User: How can a nanobody grip a site where leucine and valine side chains on helices lie beside lysines and a loop bearing glutamates? The target is the large ribosomal subunit protein uL10 from Pseudomonadota.

Target sequence: MALSLDQKKELVAEVHSVAASAHSAVAAEYRGLSVGEMTELRVEARNSGVYIKVVKNSLARLAVEGTEFKCMQEHLKGPLLLAFSKEDPGSAARVIKGFSKDNDKLVTVSVSIGGELYDAGDLDRLAALPNLDEARGMFLRTLNGPLTQLVRVLAEPAGMLARTIQARGEQTE

Starting nanobody: DVQLVESGGGLVQPGGSLRLSCAASESIFSDNAMAWYRQGPGEQRELVAVIFSTGMTIYADSVKGRFTISRDNAKNMVYLLMSNLRPEDTAVYYCNRDRDGPWGQGTQVTVSS

Reply: It has to cover nonpolar surface while giving partners to any polar groups it shields from water. Every structure and binding outcome here is a computed prediction, not a measurement. Residues are numbered sequentially along each chain, without an antibody scheme. The starting nanobody is the reference until a better design replaces it.

User: What does Ser53Gly do in the binder's CDR2?

Reply: Predicted binding is greatly reduced. Ser53 hydrogen-bonds to target Glu65 through both backbone and side chain, whereas the glycine design has no reliable placement. Losing the hydroxyl probably costs the carboxylate a partner.

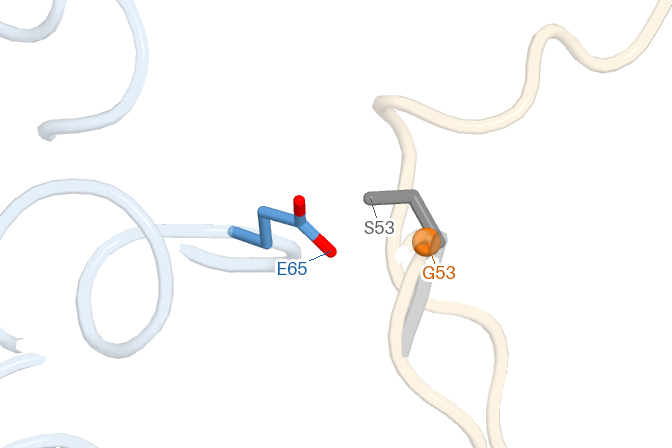
Ser53Gly near target Glu65, with the old side chain in gray, the new in orange and target residues in blue. These views use one predicted model apiece and draw its polar contacts as dashes; the description keeps to bonds found in a majority of the models.

User: And Ser53His, which can still donate a hydrogen bond?

Reply: This too is a far poorer predicted binder, with no dependable pose. The ring may be too bulky to meet target Glu65 as serine does. Together, these designs suggest a need for a small donor.

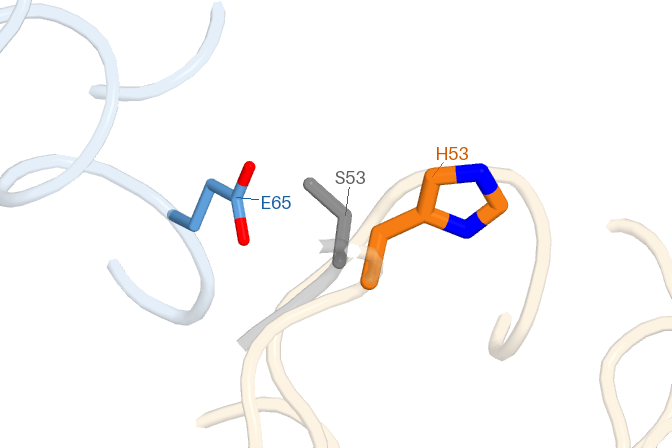
Ser53His beside target Glu65.

User: What about Asp31Glu, Thr57Ile and Arg97Gln together, one in each CDR?

Reply: Predicted binding is sharply reduced. In the reference, the backbone of Asp31 hydrogen-bonds to target Lys70, Thr57 grazes target Lys9, and Arg97 brushes target Gly66 and Thr67. The new design cannot be placed reliably, and no single substitution can be blamed.

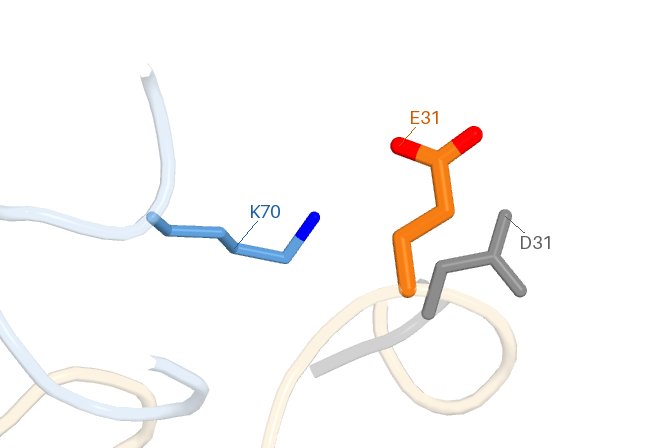
Asp31Glu with target Lys70.

User: How does Phe52Ile fare in CDR2?

Reply: It makes a much poorer predicted binder. Phe52 rests against target Val12, His16, Leu62 and Glu65, bridging helices and loop. With isoleucine the pose is uncertain, which suggests that nonpolar character alone cannot replace the broad, flat ring.

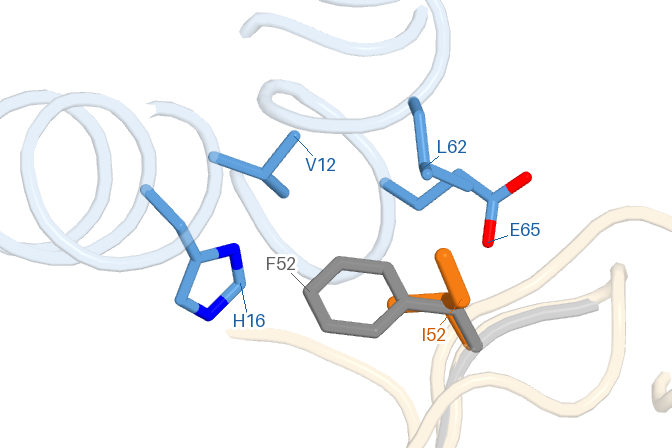
Phe52Ile among target Val12, His16, Leu62 and Glu65.

User: And the smaller Phe52Val?

Reply: Again predicted binding is greatly reduced, and no clear pose emerges. Like isoleucine, valine branches close to the backbone and probably cannot span the surface that phenylalanine covers.

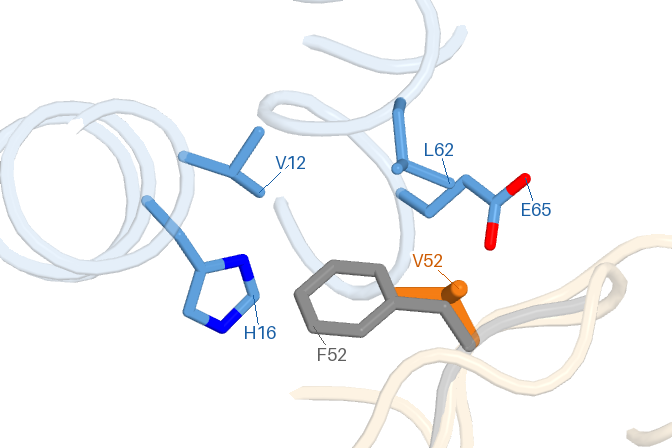
Phe52Val facing target Val12, His16, Leu62 and Glu65.

User: Suppose Phe52Thr and Ser53Gly are combined with Asp98Ser in CDR3?

Reply: The result is a far poorer predicted binder, without a settled pose. The ring and the serine hydroxyl both go, as does an aspartate that skims target Gly66 and Thr67. Ser53Gly is damaging alone, so this says little about the other substitutions.

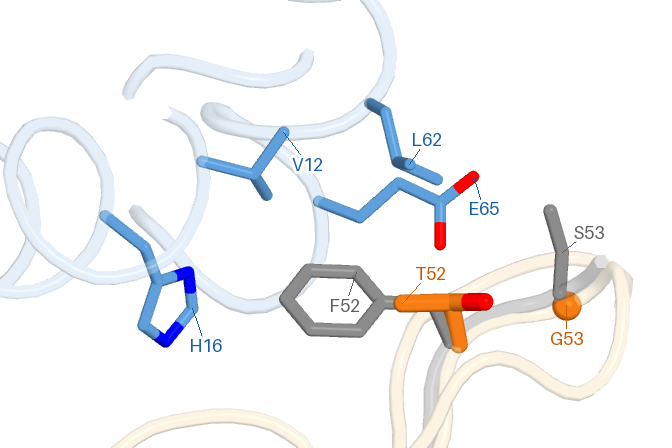
Phe52Thr and Ser53Gly with target Val12, His16, Leu62 and Glu65.

User: What happens with Asn32Ile in CDR1?

Reply: Predicted binding is reduced by a wide margin. Asn32 hydrogen-bonds to the backbone of target Gly66 and lies against target Lys70. Isoleucine's side chain cannot form that bond, which may be why the design finds no trustworthy position.

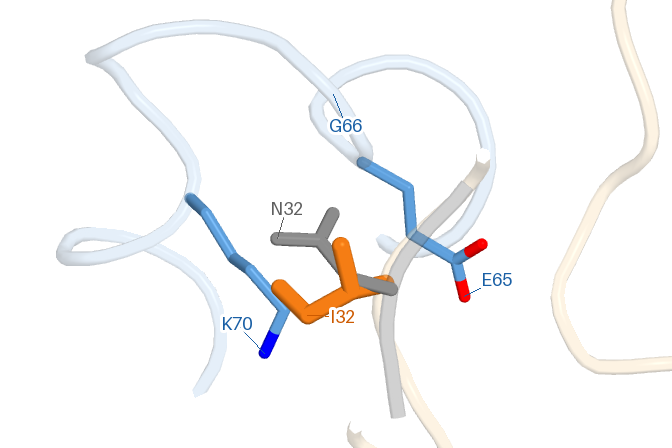
Asn32Ile near target Glu65, Gly66 and Lys70.

User: And Met56Trp in CDR2?

Reply: Predicted binding is greatly improved, and this design becomes the reference. Methionine contacts target Lys9 and Val12. Tryptophan keeps both and also reaches Leu5, Lys8, Leu59 and Leu62, while binder Ile58 gains contact with target His16. The large indole probably shields more of this helical patch, where the hydrocarbon stems of lysines can extend the nonpolar surface.

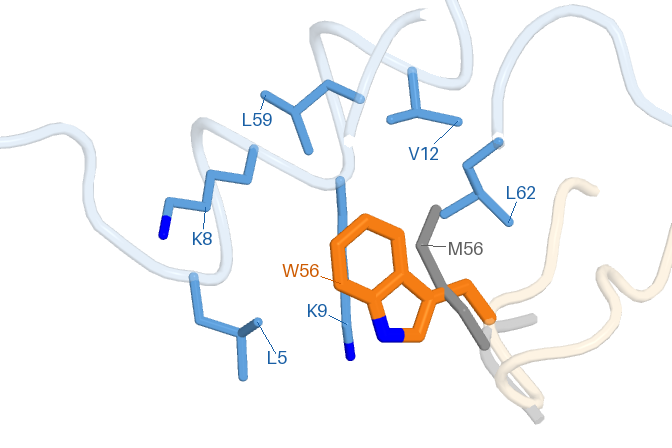
Met56Trp with target Leu5, Lys8, Lys9, Val12, Leu59 and Leu62.

User: With Trp56 in place, what does Asp98Tyr do?

Reply: That design is a much poorer predicted binder. Asp98 now sits against target Gly66, but with tyrosine the arrangement becomes uncertain. There may be too little room for a ring beside the loop, though the lost charge could also matter.

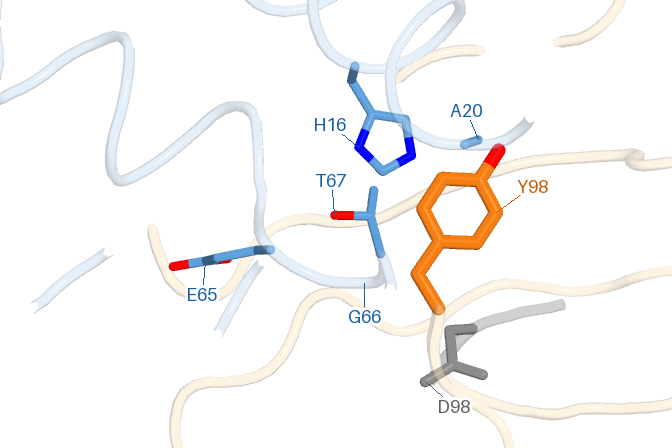
Asp98Tyr near target His16, Ala20, Glu65, Gly66 and Thr67.

User: What about Asp100His, also in CDR3?

Reply: Predicted binding is essentially unchanged, so the reference stays. Asp100 lies close to the like charge of target Glu68, while histidine touches that glutamate and hydrogen-bonds to it. The chemistry looks more favorable, and the contacts do not explain why no gain follows.

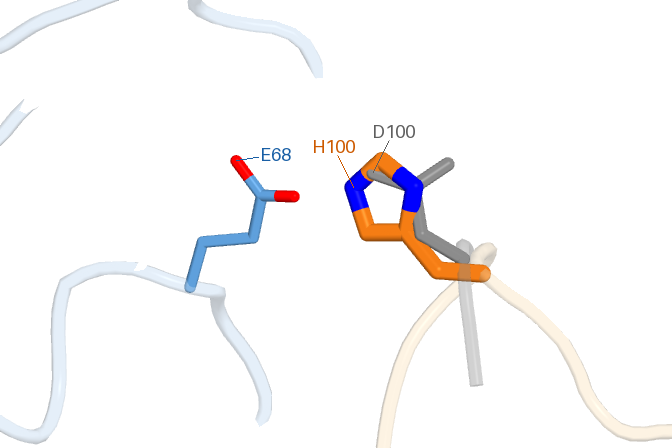
Asp100His beside target Glu68.

User: And Arg97Ile in the same loop?

Reply: Predicted binding is reduced. Arginine and isoleucine both only graze target Gly66, so direct contacts do not account for it. Arginine might support the shape of CDR3 or offer useful charge near the target's acidic loop.

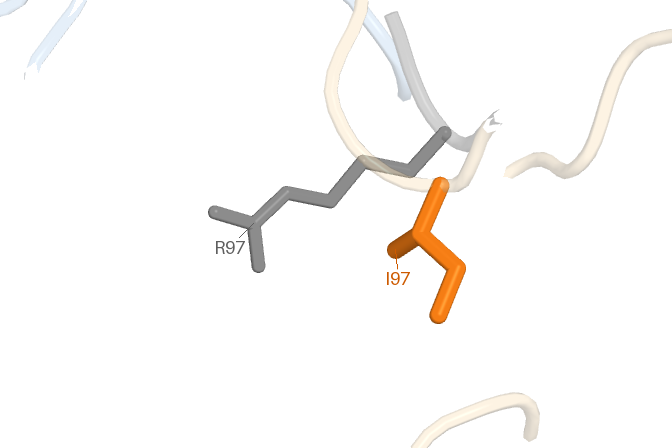
Arg97Ile, with no target residue close enough to be drawn.

User: How do Asn32Ser, Phe52Ser and Trp56Met do together?

Reply: They give a far poorer predicted binder that cannot be positioned with any certainty. They remove the amide that bonds to target Gly66 and both rings that cover the target's helices. Methionine is already the poorer option at position 56, but the separate costs cannot be read from this design.

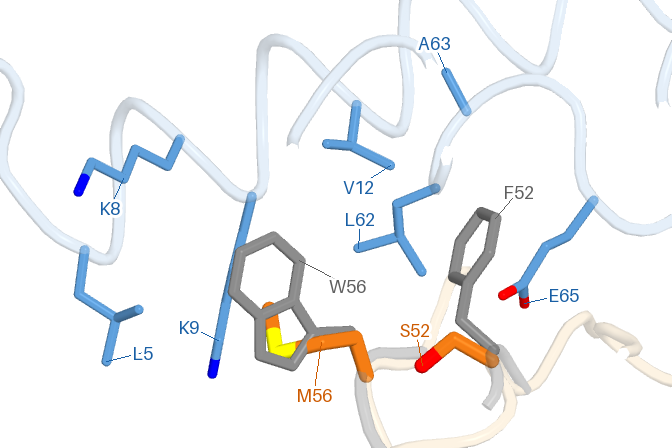
Trp56Met and Phe52Ser with target Leu5, Lys8, Lys9, Val12, Leu62 and Glu65.

User: What about Thr54Val in CDR2 with Asp100His and Gly101Ser in CDR3?

Reply: Predicted binding is improved, and all three substitutions join Trp56 in the new reference. Valine contacts target Leu62 as threonine does, but with a methyl replacing the hydroxyl, which may suit a leucine neighbor. His100 rests against target Glu68, removing the like-charge pairing without a hydrogen bond this time. Position 101 has no steady target contact before or after, and binder Phe52 regains a contact with target Glu65. Asp100His alone makes no clear difference, so the gain may come from the others or from the combination.

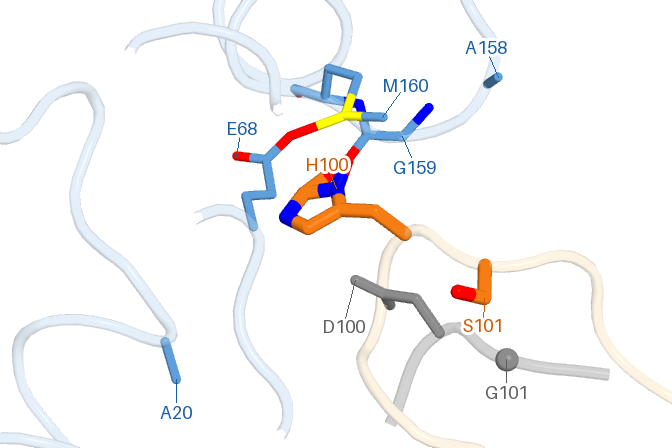
Asp100His and Gly101Ser with target Ala20, Glu68, Ala158, Gly159 and Met160.

User: From there, what do Ala33Leu in CDR1, Phe52Ala and Asp98Lys do?

Reply: Predicted binding is steeply reduced, with no credible pose. In the reference, Ala33 nestles against target Glu65 and bonds to it through its backbone, Phe52 bridges helices and loop, and Asp98 meets target Gly66. Losing the ring fits the earlier results at position 52, but crowding by leucine or the charge reversal could contribute.

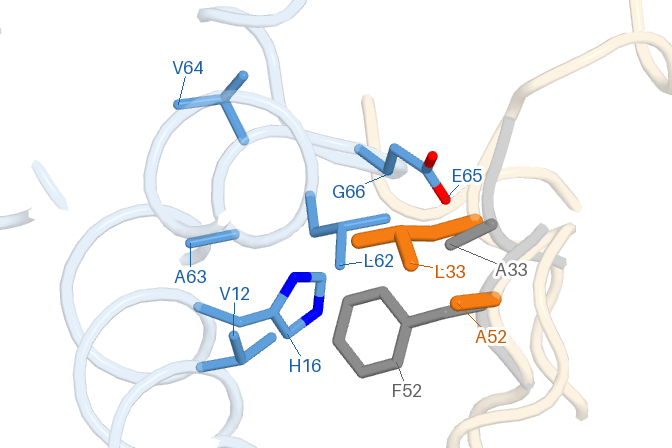
Ala33Leu and Phe52Ala near target Val12, His16, Leu62, Glu65 and Gly66.

User: And His100Phe?

Reply: It is a poorer predicted binder. Either ring lies against target Glu68, but with phenylalanine, binder Trp56 loses contact with target Leu59. A nonpolar ring may suit the glutamate less well, or it may subtly alter how the nanobody sits.

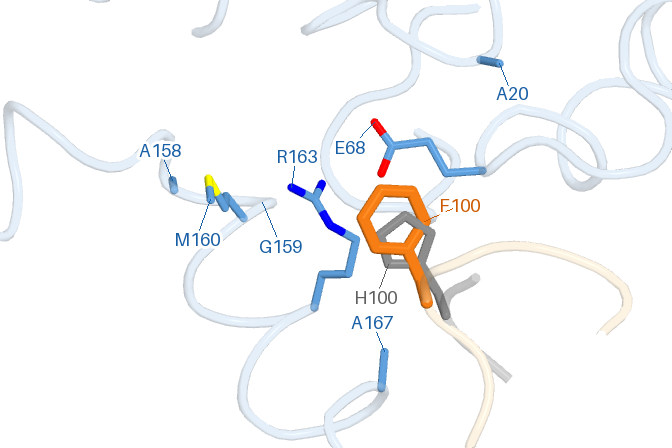
His100Phe with target Ala20, Glu68, Met160 and Arg163 among the residues drawn.

User: What does Asn32Ser do by itself?

Reply: Predicted binding is greatly reduced. The hydrogen bond to target Gly66 disappears, serine only brushes target Glu65 and Lys70, and the nanobody shifts. Since both nonpolar isoleucine and short, polar serine fare badly, the position probably needs asparagine's reach as well as its hydrogen bonding.

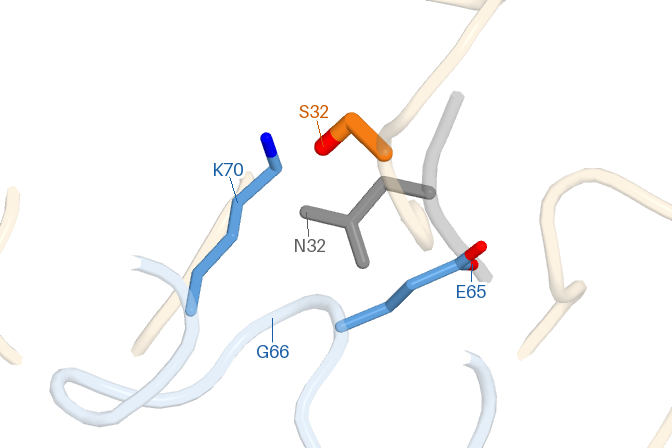
Asn32Ser beside target Glu65, Gly66 and Lys70.

User: Which design comes out best overall?

Reply: The one carrying Thr54Val, Met56Trp, Asp100His and Gly101Ser. It is a far better predicted binder than the start, and its interface is modelled with confidence.

Final nanobody: DVQLVESGGGLVQPGGSLRLSCAASESIFSDNAMAWYRQGPGEQRELVAVIFSVGWTIYADSVKGRFTISRDNAKNMVYLLMSNLRPEDTAVYYCNRDRHSPWGQGTQVTVSS

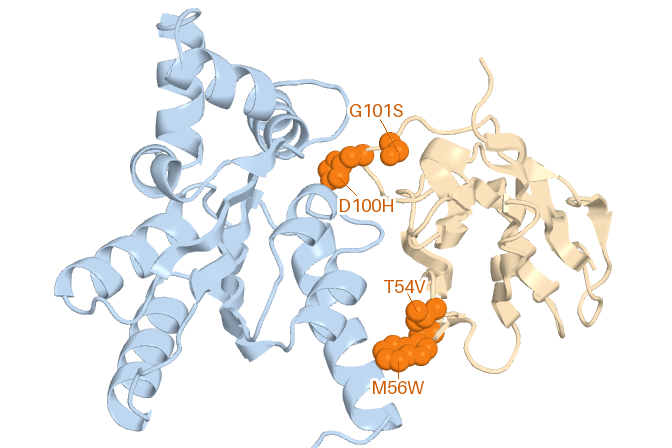
The whole final complex, with the target in pale blue, the binder in pale orange and side chains that differ from the start as orange spheres.

User: So what does this target want from a binder?

Reply: On the helices, the predictions favor broad aromatic side chains from CDR2: Trp56 over the target's patch of leucines, valine and lysines, and Phe52 between target Val12, His16, Leu62 and Glu65. Nonpolar Val54 and Ile58 flank them, though neither is tested alone.

At the target's loop, they favor closely fitted hydrogen bonds: the small hydroxyl of Ser53 to Glu65 and the amide of Asn32 to the backbone of Gly66. The backbones of binder Asp31 and Ala33 add bonds to target Lys70 and Glu65. In CDR3, they favor keeping Arg97 and Asp98, with a polar residue such as His100 beside target Glu68.

The predictions argue against shrinking the rings at binder positions 52 and 56, replacing Asn32 or Ser53, and putting isoleucine at 97, tyrosine at 98 or phenylalanine at 100.